Biochemist: The target is the outer membrane lipoprotein carrier protein LolA from Bradymonadales: MVSRRTKVTSIRRALAMLALGGVAVLGAPMESQAQDPAATAEAQAPANMSAEDVARRVQRFYQETGDFQAAFAQTYTDIAAGESKRSRGRVYFKKPGKMRWDYYSATDATRRERVLVSDGAAFWIYEFEFQQVFKQCLADSQLPTSLRFLMGQGDLLEEFTAELSERSTAQAPELKLTPREPTPHYRELRFRVDPQTFQVTRTTVYDPYGNTNEIVFQNTRVNRNLPDSGFEFEAPQGARLLNAQQECE

The starting binder is a nanobody: QVQLVESGGGLVQAGGSLRLSCAASGRTLSRGVVGWFRQAPGKERDIVAAIDLIFGSTYYADSVKGRFTISRDNAKNTVYLQMNSLKPEDTAVYYCNANSLDVSDSDGDESWGQGTQVTVSS

In silico complex, binder last:
């Protein structure tokens, strides 16, 4: 009987999957209809908006959002291994800097397999299978830039050049975001956008090797005054703490 | 340790409604997930619905979506399952489960109630 996973490998994979920022497709190819092959048409957005216009509306939506929650579905695709991993759960954000991701067990939505929590200063990842906690200061975390924008921080057009993606339509606008300063962590982000509210309904992160991390958000609710207690983390008794000595401001 | 007691089961005609209650004692339900499960004779116990006790987010099995509603009343320390448009296939013993692995409950214990029978006649 052989365990093929080390605790270090599991934490690094969890950080990379979330740090690249995202949630899987629920297997519904409903957006593929906007890519009719007969329409080798130019990328479009509502009311002939430019990519910059779309990006500014997206930025405004999150700047005006005090908290939000959604179901998510995530697909991480590792090109070299030829494998995809699907995950699902719920995500919660609250200003300033609070977040929670509950990853459900594949077979039982009442059980979690992983929880990621920030209280605004510290950031924890708990892996239930290994009873293992990793702690990091939020300021030092490698969380992807897309999470900052979902929390209403930063400026998309300062950090990225924005284009409409080749799949963008007026009914399903999609931004292609290329970082102005190169980074080894990803080469582009894509945001699928709700054409009426300009909230992000899908993020896709492309790393330099062609791996992808796609997150689809569903049933988003905003400004529900989420309780602060939901963003507190207490390690279960018996959990092994990694990197726990770091104080955070 | 939390103790769970289900109530509200019974015999009902197809198309009818029942509301199940899962009352907690010994400790206040404050964090984690409460789920309803069911077990028909000769079958495995299956998840029906669940609710997150902090954020109120819910889960439903496909077989009950649109017919069943899970909810909670923190003042009464109780979780409810409102079951509408009942079908004979819903006949089972219904169990409440509290799973608190990521809360301050010691040892992260899972708790089950004793169950309540629901019988739907055709």
């Amino acid at each position: 009987m052989v365990s093929r996973r080390t605790k270090v490998t599991s934490i690094r994979r969890a950080l990379a999957m979330l740090a690249l920022g995202g949630v899987a497709v629920l297997g519904a190819p409903m957006e593929s209809q906007a890519q009719d092959p007969a329409a080798t048409a130019e990328a479009q957005a509502p009311a002939n908006m430019s990519a910059e216009d779309v990006a500014r509306r997206v930025q405004r939506f999150y700047q005006e959002t005090g908290d939000f929650q959604a179901a998510f579905a995530q697909t991480y695709t590792d090109i070299a291994a030829g494998e995809s991993k699907r995950s699902r759960g719920r995500v919660y954000f609250k200003k300033p800097g609070k977040m929670r991701w509950d990853y459900y067990s594949a077979t039982d939505a009442t059980r979690r397999e992983r929880v990621l929590v920030s209280d605004g200063a510290a950031f924890w990842i708990y892996e239930f299978e290994f009873q293992q906690v990793f702690k990091q200061c939020l300021a030092d975390s490698q969380l992807p830039t897309s999470l900052r924008f979902l929390m209403g921080q930063g400026d998309l057009l300062e950090e990225f050049t924005a284009e409409l993606s080749e799949r963008s339509t007026a009914q399903a606008p999609e931004l292609k975001l290329t970082p102005r300063e190169p980074t080894p962590h990803y080469r582009e982000l894509r945001f699928r956008v709700d054409p009426q509210t300009f909230q992000v309904t899908r993020t896709t992160v492309y790393d330099p090797y062609g791996n992808t991390n796609e997150i689809v958000f569903q049933n988003t609710r905003v400004n529900r005054n989420l309780p602060d207690s939901g963003f507190e983390f207490e390690a279960p008794q018996g959990a092994r703490l990694l990197n726990a000595q770091q104080e955070c401001e | 340790q939390v103790q769970l007691v289900e109530s509200g089961g019974g015999l009902v005609q197809a198309g009818g409604s029942l509301r199940l209650s899962c009352a907690a004692s010994g400790r206040t339900l404050s964090r984690g997930v409460v789920g309803w499960f069911r077990q028909a004779p000769g079958k495995e116990r299956d998840i029906v619905a669940a609710i997150d006790l902090i954020f109120g987010s819910t889960y439903y099995a496909d077989s009950v979506k649109g017919r069943f509603t899970i909810s909670r009343d923190n003042a009464k320390n109780t979780v409810y399952l409102q079951m509408n448009s009942l079908k004979p296939e819903d006949t089972a013993v219904y169990y409440c489960n509290a799973n608190s692995l990521d809360v301050s409950d010691s040892d992260g214990d899972e708790s089950w109630g004793q169950g309540t029978q629901v019988t739907v006649s055709s």

Which site are we looking at?

Structural biologist: It combines strand residues such as Arg90, Tyr92, Arg100 and Tyr126, a loop from Thr107 to Thr110, and the stretch from Leu226 to Pro236. Numbering is sequential along each chain, with no antibody scheme. All structures and binding changes here are computed, and none is confirmed by measurement. Each candidate is compared with the template, the best design so far.

Biochemist: What does threonine in place of Ser106 do in the nanobody's CDR3?

Structural biologist: It gives a predicted loss. Neither the starting design nor this candidate settles into a reliable pose, so contacts cannot explain it.

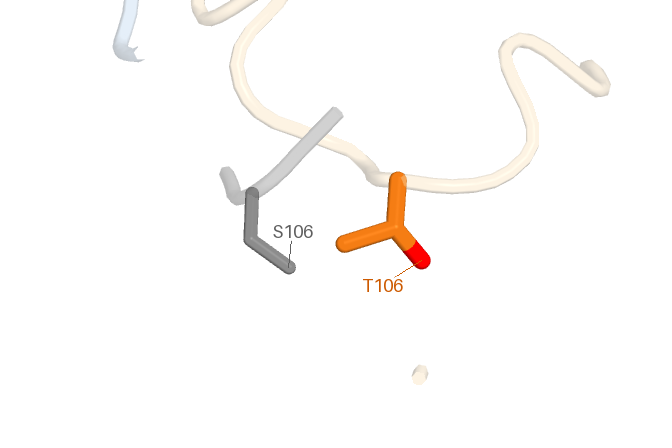
Threonine in place of Ser106, with the old binder overlaid on the new pose; close-ups show old side chains gray, new ones orange and any nearby target residues blue. Throughout, dashed lines are the polar contacts of just the one model drawn; the text counts only contacts that most of the models share.

Biochemist: And asparagine in place of the binder's Asp102, also in CDR3?

Structural biologist: That is predicted to weaken binding. A negative charge goes, but the placement remains too uncertain to say why that matters.

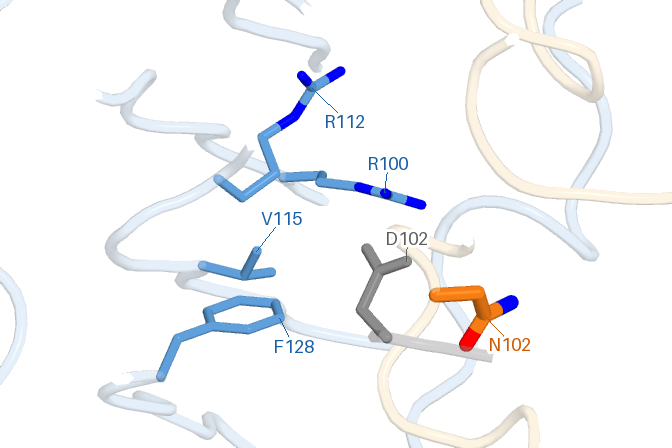
Asparagine in place of Asp102, with target Arg100, Arg112, Val115 and Phe128.

Biochemist: Lysine in place of Val33, in CDR1?

Structural biologist: The predicted effect is negative. A compact hydrophobic side chain becomes long and charged, again with no trustworthy pose to interpret.

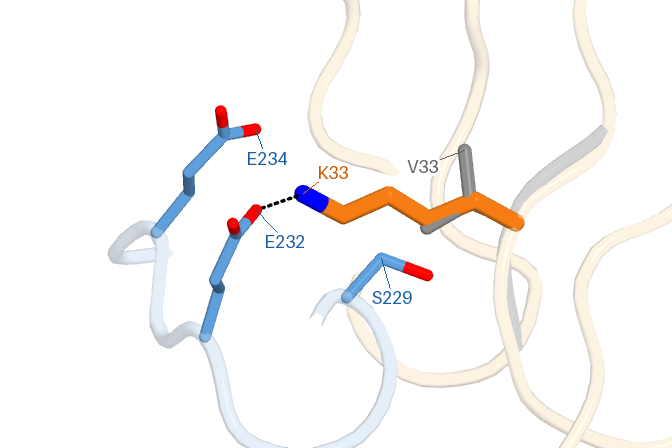
Lysine in place of Val33, overlaid, with target Ser229, Glu232 and Glu234.

Biochemist: What about aspartate in place of Gly35 in CDR1, with valine in place of Ser104 in CDR3?

Structural biologist: Together they bring a predicted loss. The pose stays unresolved, and neither replacement can be singled out.

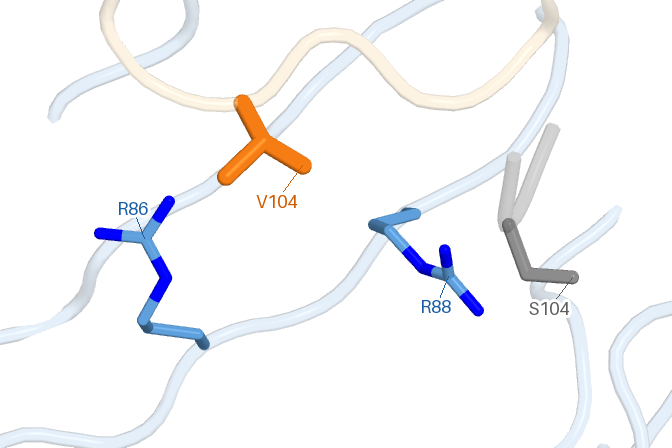
Valine in place of Ser104, overlaid, with target Arg86 and Arg88.

Biochemist: Asparagine in place of Asp52, in CDR2?

Structural biologist: Binding is predicted to weaken. The shapes are similar, so the charge may matter, though no dependable contacts show how. The starting design remains the template.

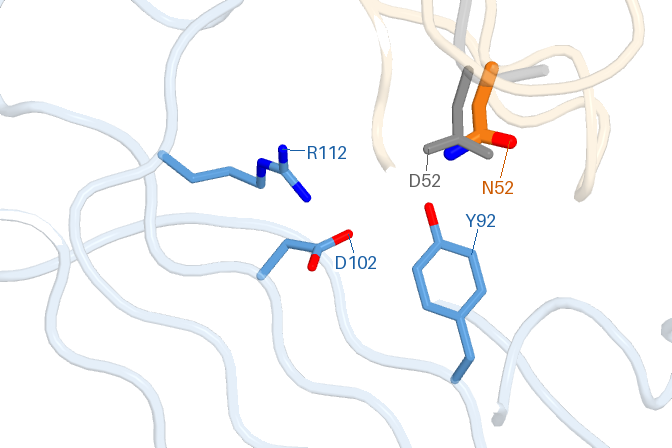
Asparagine in place of Asp52, with target Tyr92, Asp102 and Arg112.

Biochemist: Aspartate in place of Gly32 and asparagine in place of Val34, both in CDR1?

Structural biologist: This is a predicted gain, and both enter the template. A credible pose emerges, yet Asp32 has no consistent partner and Asn34 only grazes target Thr110. The effect may be indirect, perhaps through loop shape.

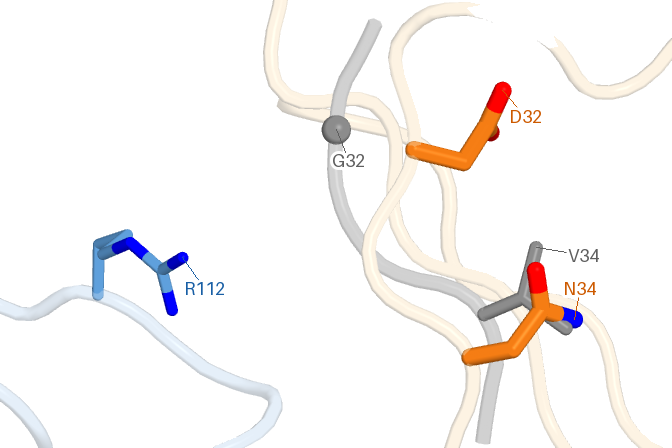
Aspartate in place of Gly32 and asparagine in place of Val34, with target Arg112.

Biochemist: How does leucine in place of Phe55, in CDR2, fare?

Structural biologist: The predicted loss is large. In the template, Phe55 nestles against target Tyr92, Arg100, Leu226, Pro227, Gly230 and Phe231. With leucine, the pose becomes unreliable. Hydrophobicity alone seems insufficient, and a flat aromatic ring probably fits these surroundings better.

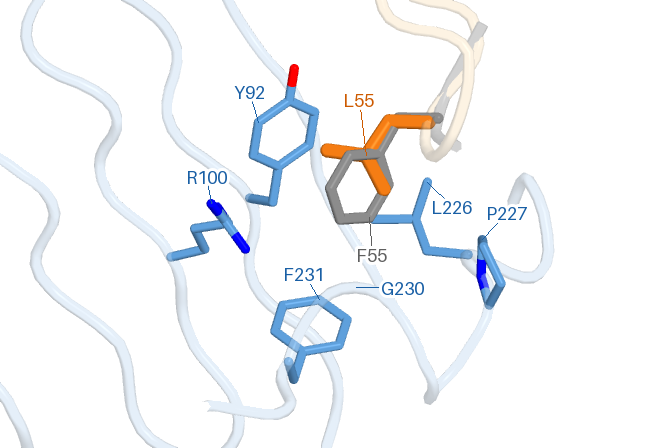
Leucine in place of Phe55, overlaid on the template's pose, with target Tyr92, Arg100, Leu226 and Phe231.

Biochemist: Isoleucine in place of Phe55, plus serine in place of Asn97 in CDR3?

Structural biologist: They are predicted to weaken binding greatly. Asn97 hydrogen-bonds to target Thr110 in the template, whereas this candidate has no clear placement. That agrees with a need for the ring at 55, although serine may contribute.

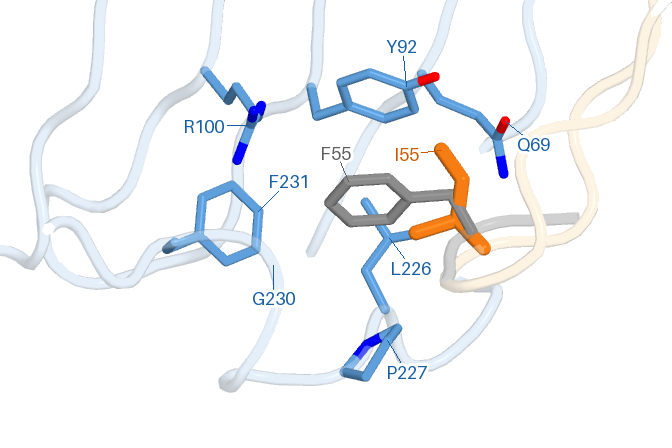
Isoleucine in place of Phe55, overlaid on the template's pose, with target Gln69, Tyr92, Arg100 and Phe231.

Biochemist: Arginine in place of Asn99 and glutamate in place of Asp107, both in CDR3?

Structural biologist: The predicted effect is strongly positive, and both are carried forward. Asn99 hydrogen-bonds to the side chain and backbone of target Thr110. Arg99 keeps the backbone bond, forms a salt bridge with target Asp108 and lies against target Arg111 despite their like charges. Glu107 finds no stable partner, giving up Asp107's hydrogen bond to target Gln131.

Elsewhere, Asn97 loses its bond to Thr110, and binder Glu110 no longer sits near the similarly charged Asp108. Arginine's reach and charge plausibly help, but the replacements are not tested separately.

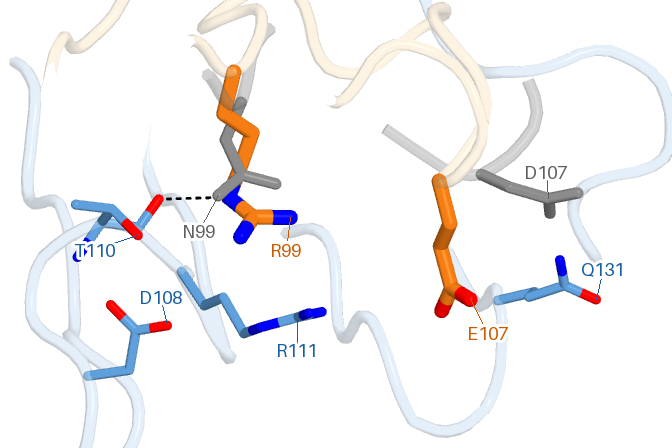
Arginine in place of Asn99 and glutamate in place of Asp107, with target Asp108, Thr110, Arg111 and Gln131.

Biochemist: Isoleucine in place of Thr58, in CDR2?

Structural biologist: A large predicted loss follows. Thr58 merely brushes target Arg90, and isoleucine makes no lasting contact. So small a difference does not explain the result.

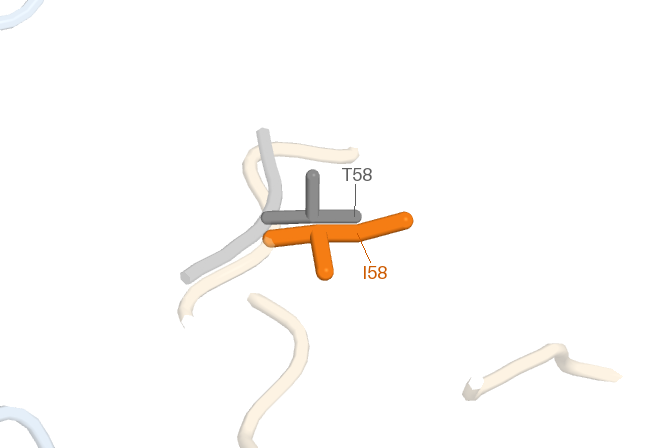
Isoleucine in place of Thr58, with no target residue close enough to draw.

Biochemist: Proline in place of Val103, in CDR3?

Structural biologist: That is predicted to strengthen binding, and it joins the template. Valine rests against target Val115, Tyr126, Phe128, Phe233 and Pro236, and proline keeps all but Val115. Its ring suits aromatic neighbours and restricts the backbone, so it may hold the loop in a favorable shape.

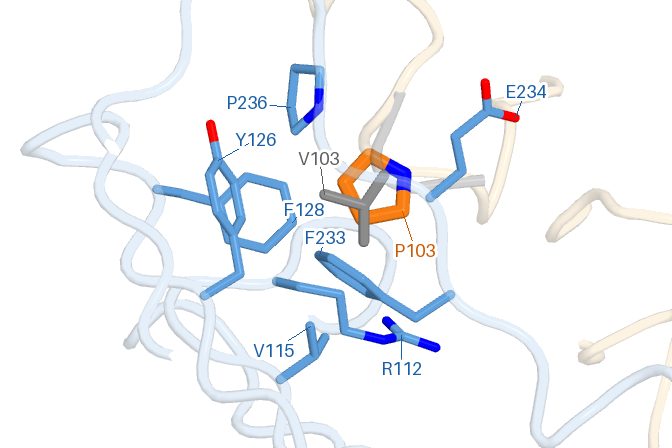
Proline in place of Val103, with target Val115, Tyr126, Phe128, Phe233 and Pro236.

Biochemist: Leucine in place of Pro103, together with leucine in place of Ser104?

Structural biologist: The predicted effect is strongly negative. The template has proline on that aromatic patch and Ser104 against target Glu234, while the candidate lacks a convincing pose. Extra bulk or lost rigidity could be responsible, and the positions cannot be separated.

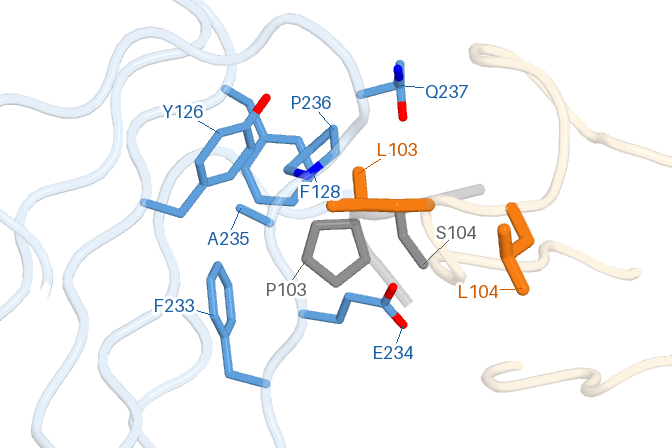
Leucines in place of Pro103 and Ser104, overlaid on the template's pose, with target Tyr126, Phe233, Glu234 and Pro236.

Biochemist: Glutamate in place of Asp52, with tryptophan in place of Arg99?

Structural biologist: Predicted binding weakens sharply, and the pose becomes uncertain. Tryptophan cannot reproduce arginine's salt bridge with target Asp108. Asp52 already lies near the like charge of target Asp102, which a longer acid might approach more closely. Either could account for it.

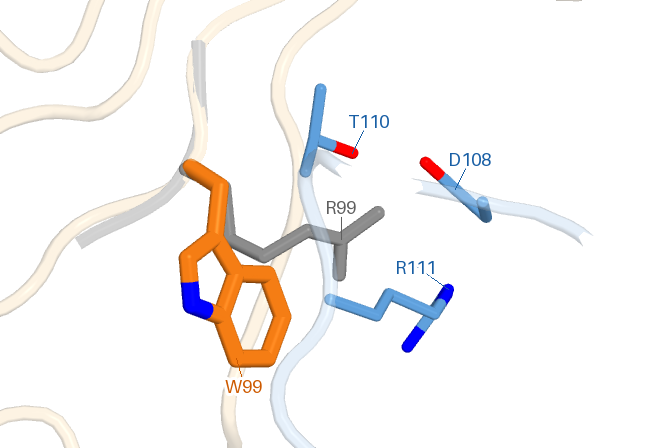
Tryptophan in place of Arg99, overlaid on the template's pose, with target Asp108, Thr110 and Arg111.

Biochemist: Tryptophan in place of Phe55 and isoleucine in place of Tyr59, both in CDR2?

Structural biologist: This pair gives a large predicted loss and no reliable pose. Tryptophan may be too big for the space Phe55 fills, but Tyr59's ring, which rests on target Ala109, disappears too.

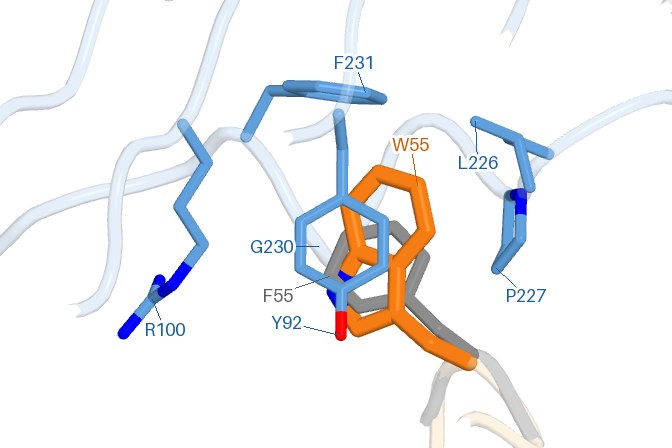
Tryptophan in place of Phe55, overlaid on the template's pose, with target Tyr92, Arg100, Pro227 and Phe231.

Biochemist: Valine in place of Asn34, restoring the original CDR1 residue?

Structural biologist: The result is a predicted gain, and valine is kept. Neither side chain touches the target consistently, but binder Asp52 gains a salt bridge with target Arg100, and Ser104 a backbone-to-backbone hydrogen bond with target Glu234. Valine may support the nanobody's fold and so position its loops. It also suggests that Asp32 drives the earlier paired gain, though that replacement is never tested alone.

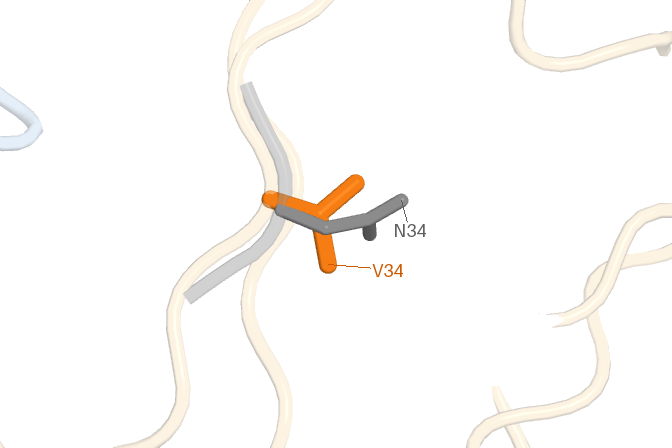
Valine in place of Asn34, with no target residue close enough to draw.

Biochemist: Which design is best overall?

Structural biologist: This last template, with a confidently modelled interface and a large predicted gain over the start. It carries aspartate in place of Gly32, arginine in place of Asn99, proline in place of Val103 and glutamate in place of Asp107: QVQLVESGGGLVQAGGSLRLSCAASGRTLSRDVVGWFRQAPGKERDIVAAIDLIFGSTYYADSVKGRFTISRDNAKNTVYLQMNSLKPEDTAVYYCNARSLDPSDSEGDESWGQGTQVTVSS

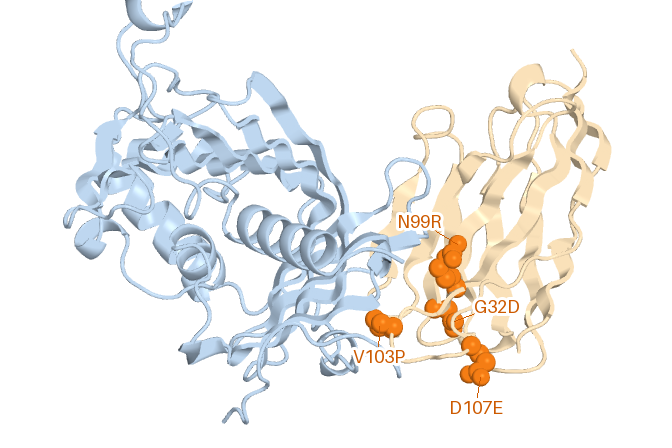
The final complex, target pale blue and binder pale orange, with side chains that differ from the start as orange spheres.

Biochemist: So what does this target want from a binder?

Structural biologist: In CDR2, the predictions favor phenylalanine at 55 against target Tyr92, Leu226 and Phe231, aspartate at 52 pairing with target Arg100, and a small polar Ser57 hydrogen-bonding to target Arg90 and Tyr92. Binder Tyr59 and framework Phe37 and Ile47 provide hydrophobic cover for the target loop around Ala109.

In CDR3, they favor a compact, rigid proline at 103 against target Tyr126, Phe233 and Pro236, flanked by backbone hydrogen bonds from Leu101 to target Arg112 and from Ser104 to target Glu234. Arg99 reaches the target's Thr110 backbone and Arg111, although its salt bridge is absent from the final model.

They disfavor aliphatic side chains at 55, neutralizing binder Asp52 or Asp102, lysine at 33 and leucines together at 103 and 104. Positions with little contact need care too: the predictions prefer valine to asparagine at 34, and threonine to isoleucine at 58.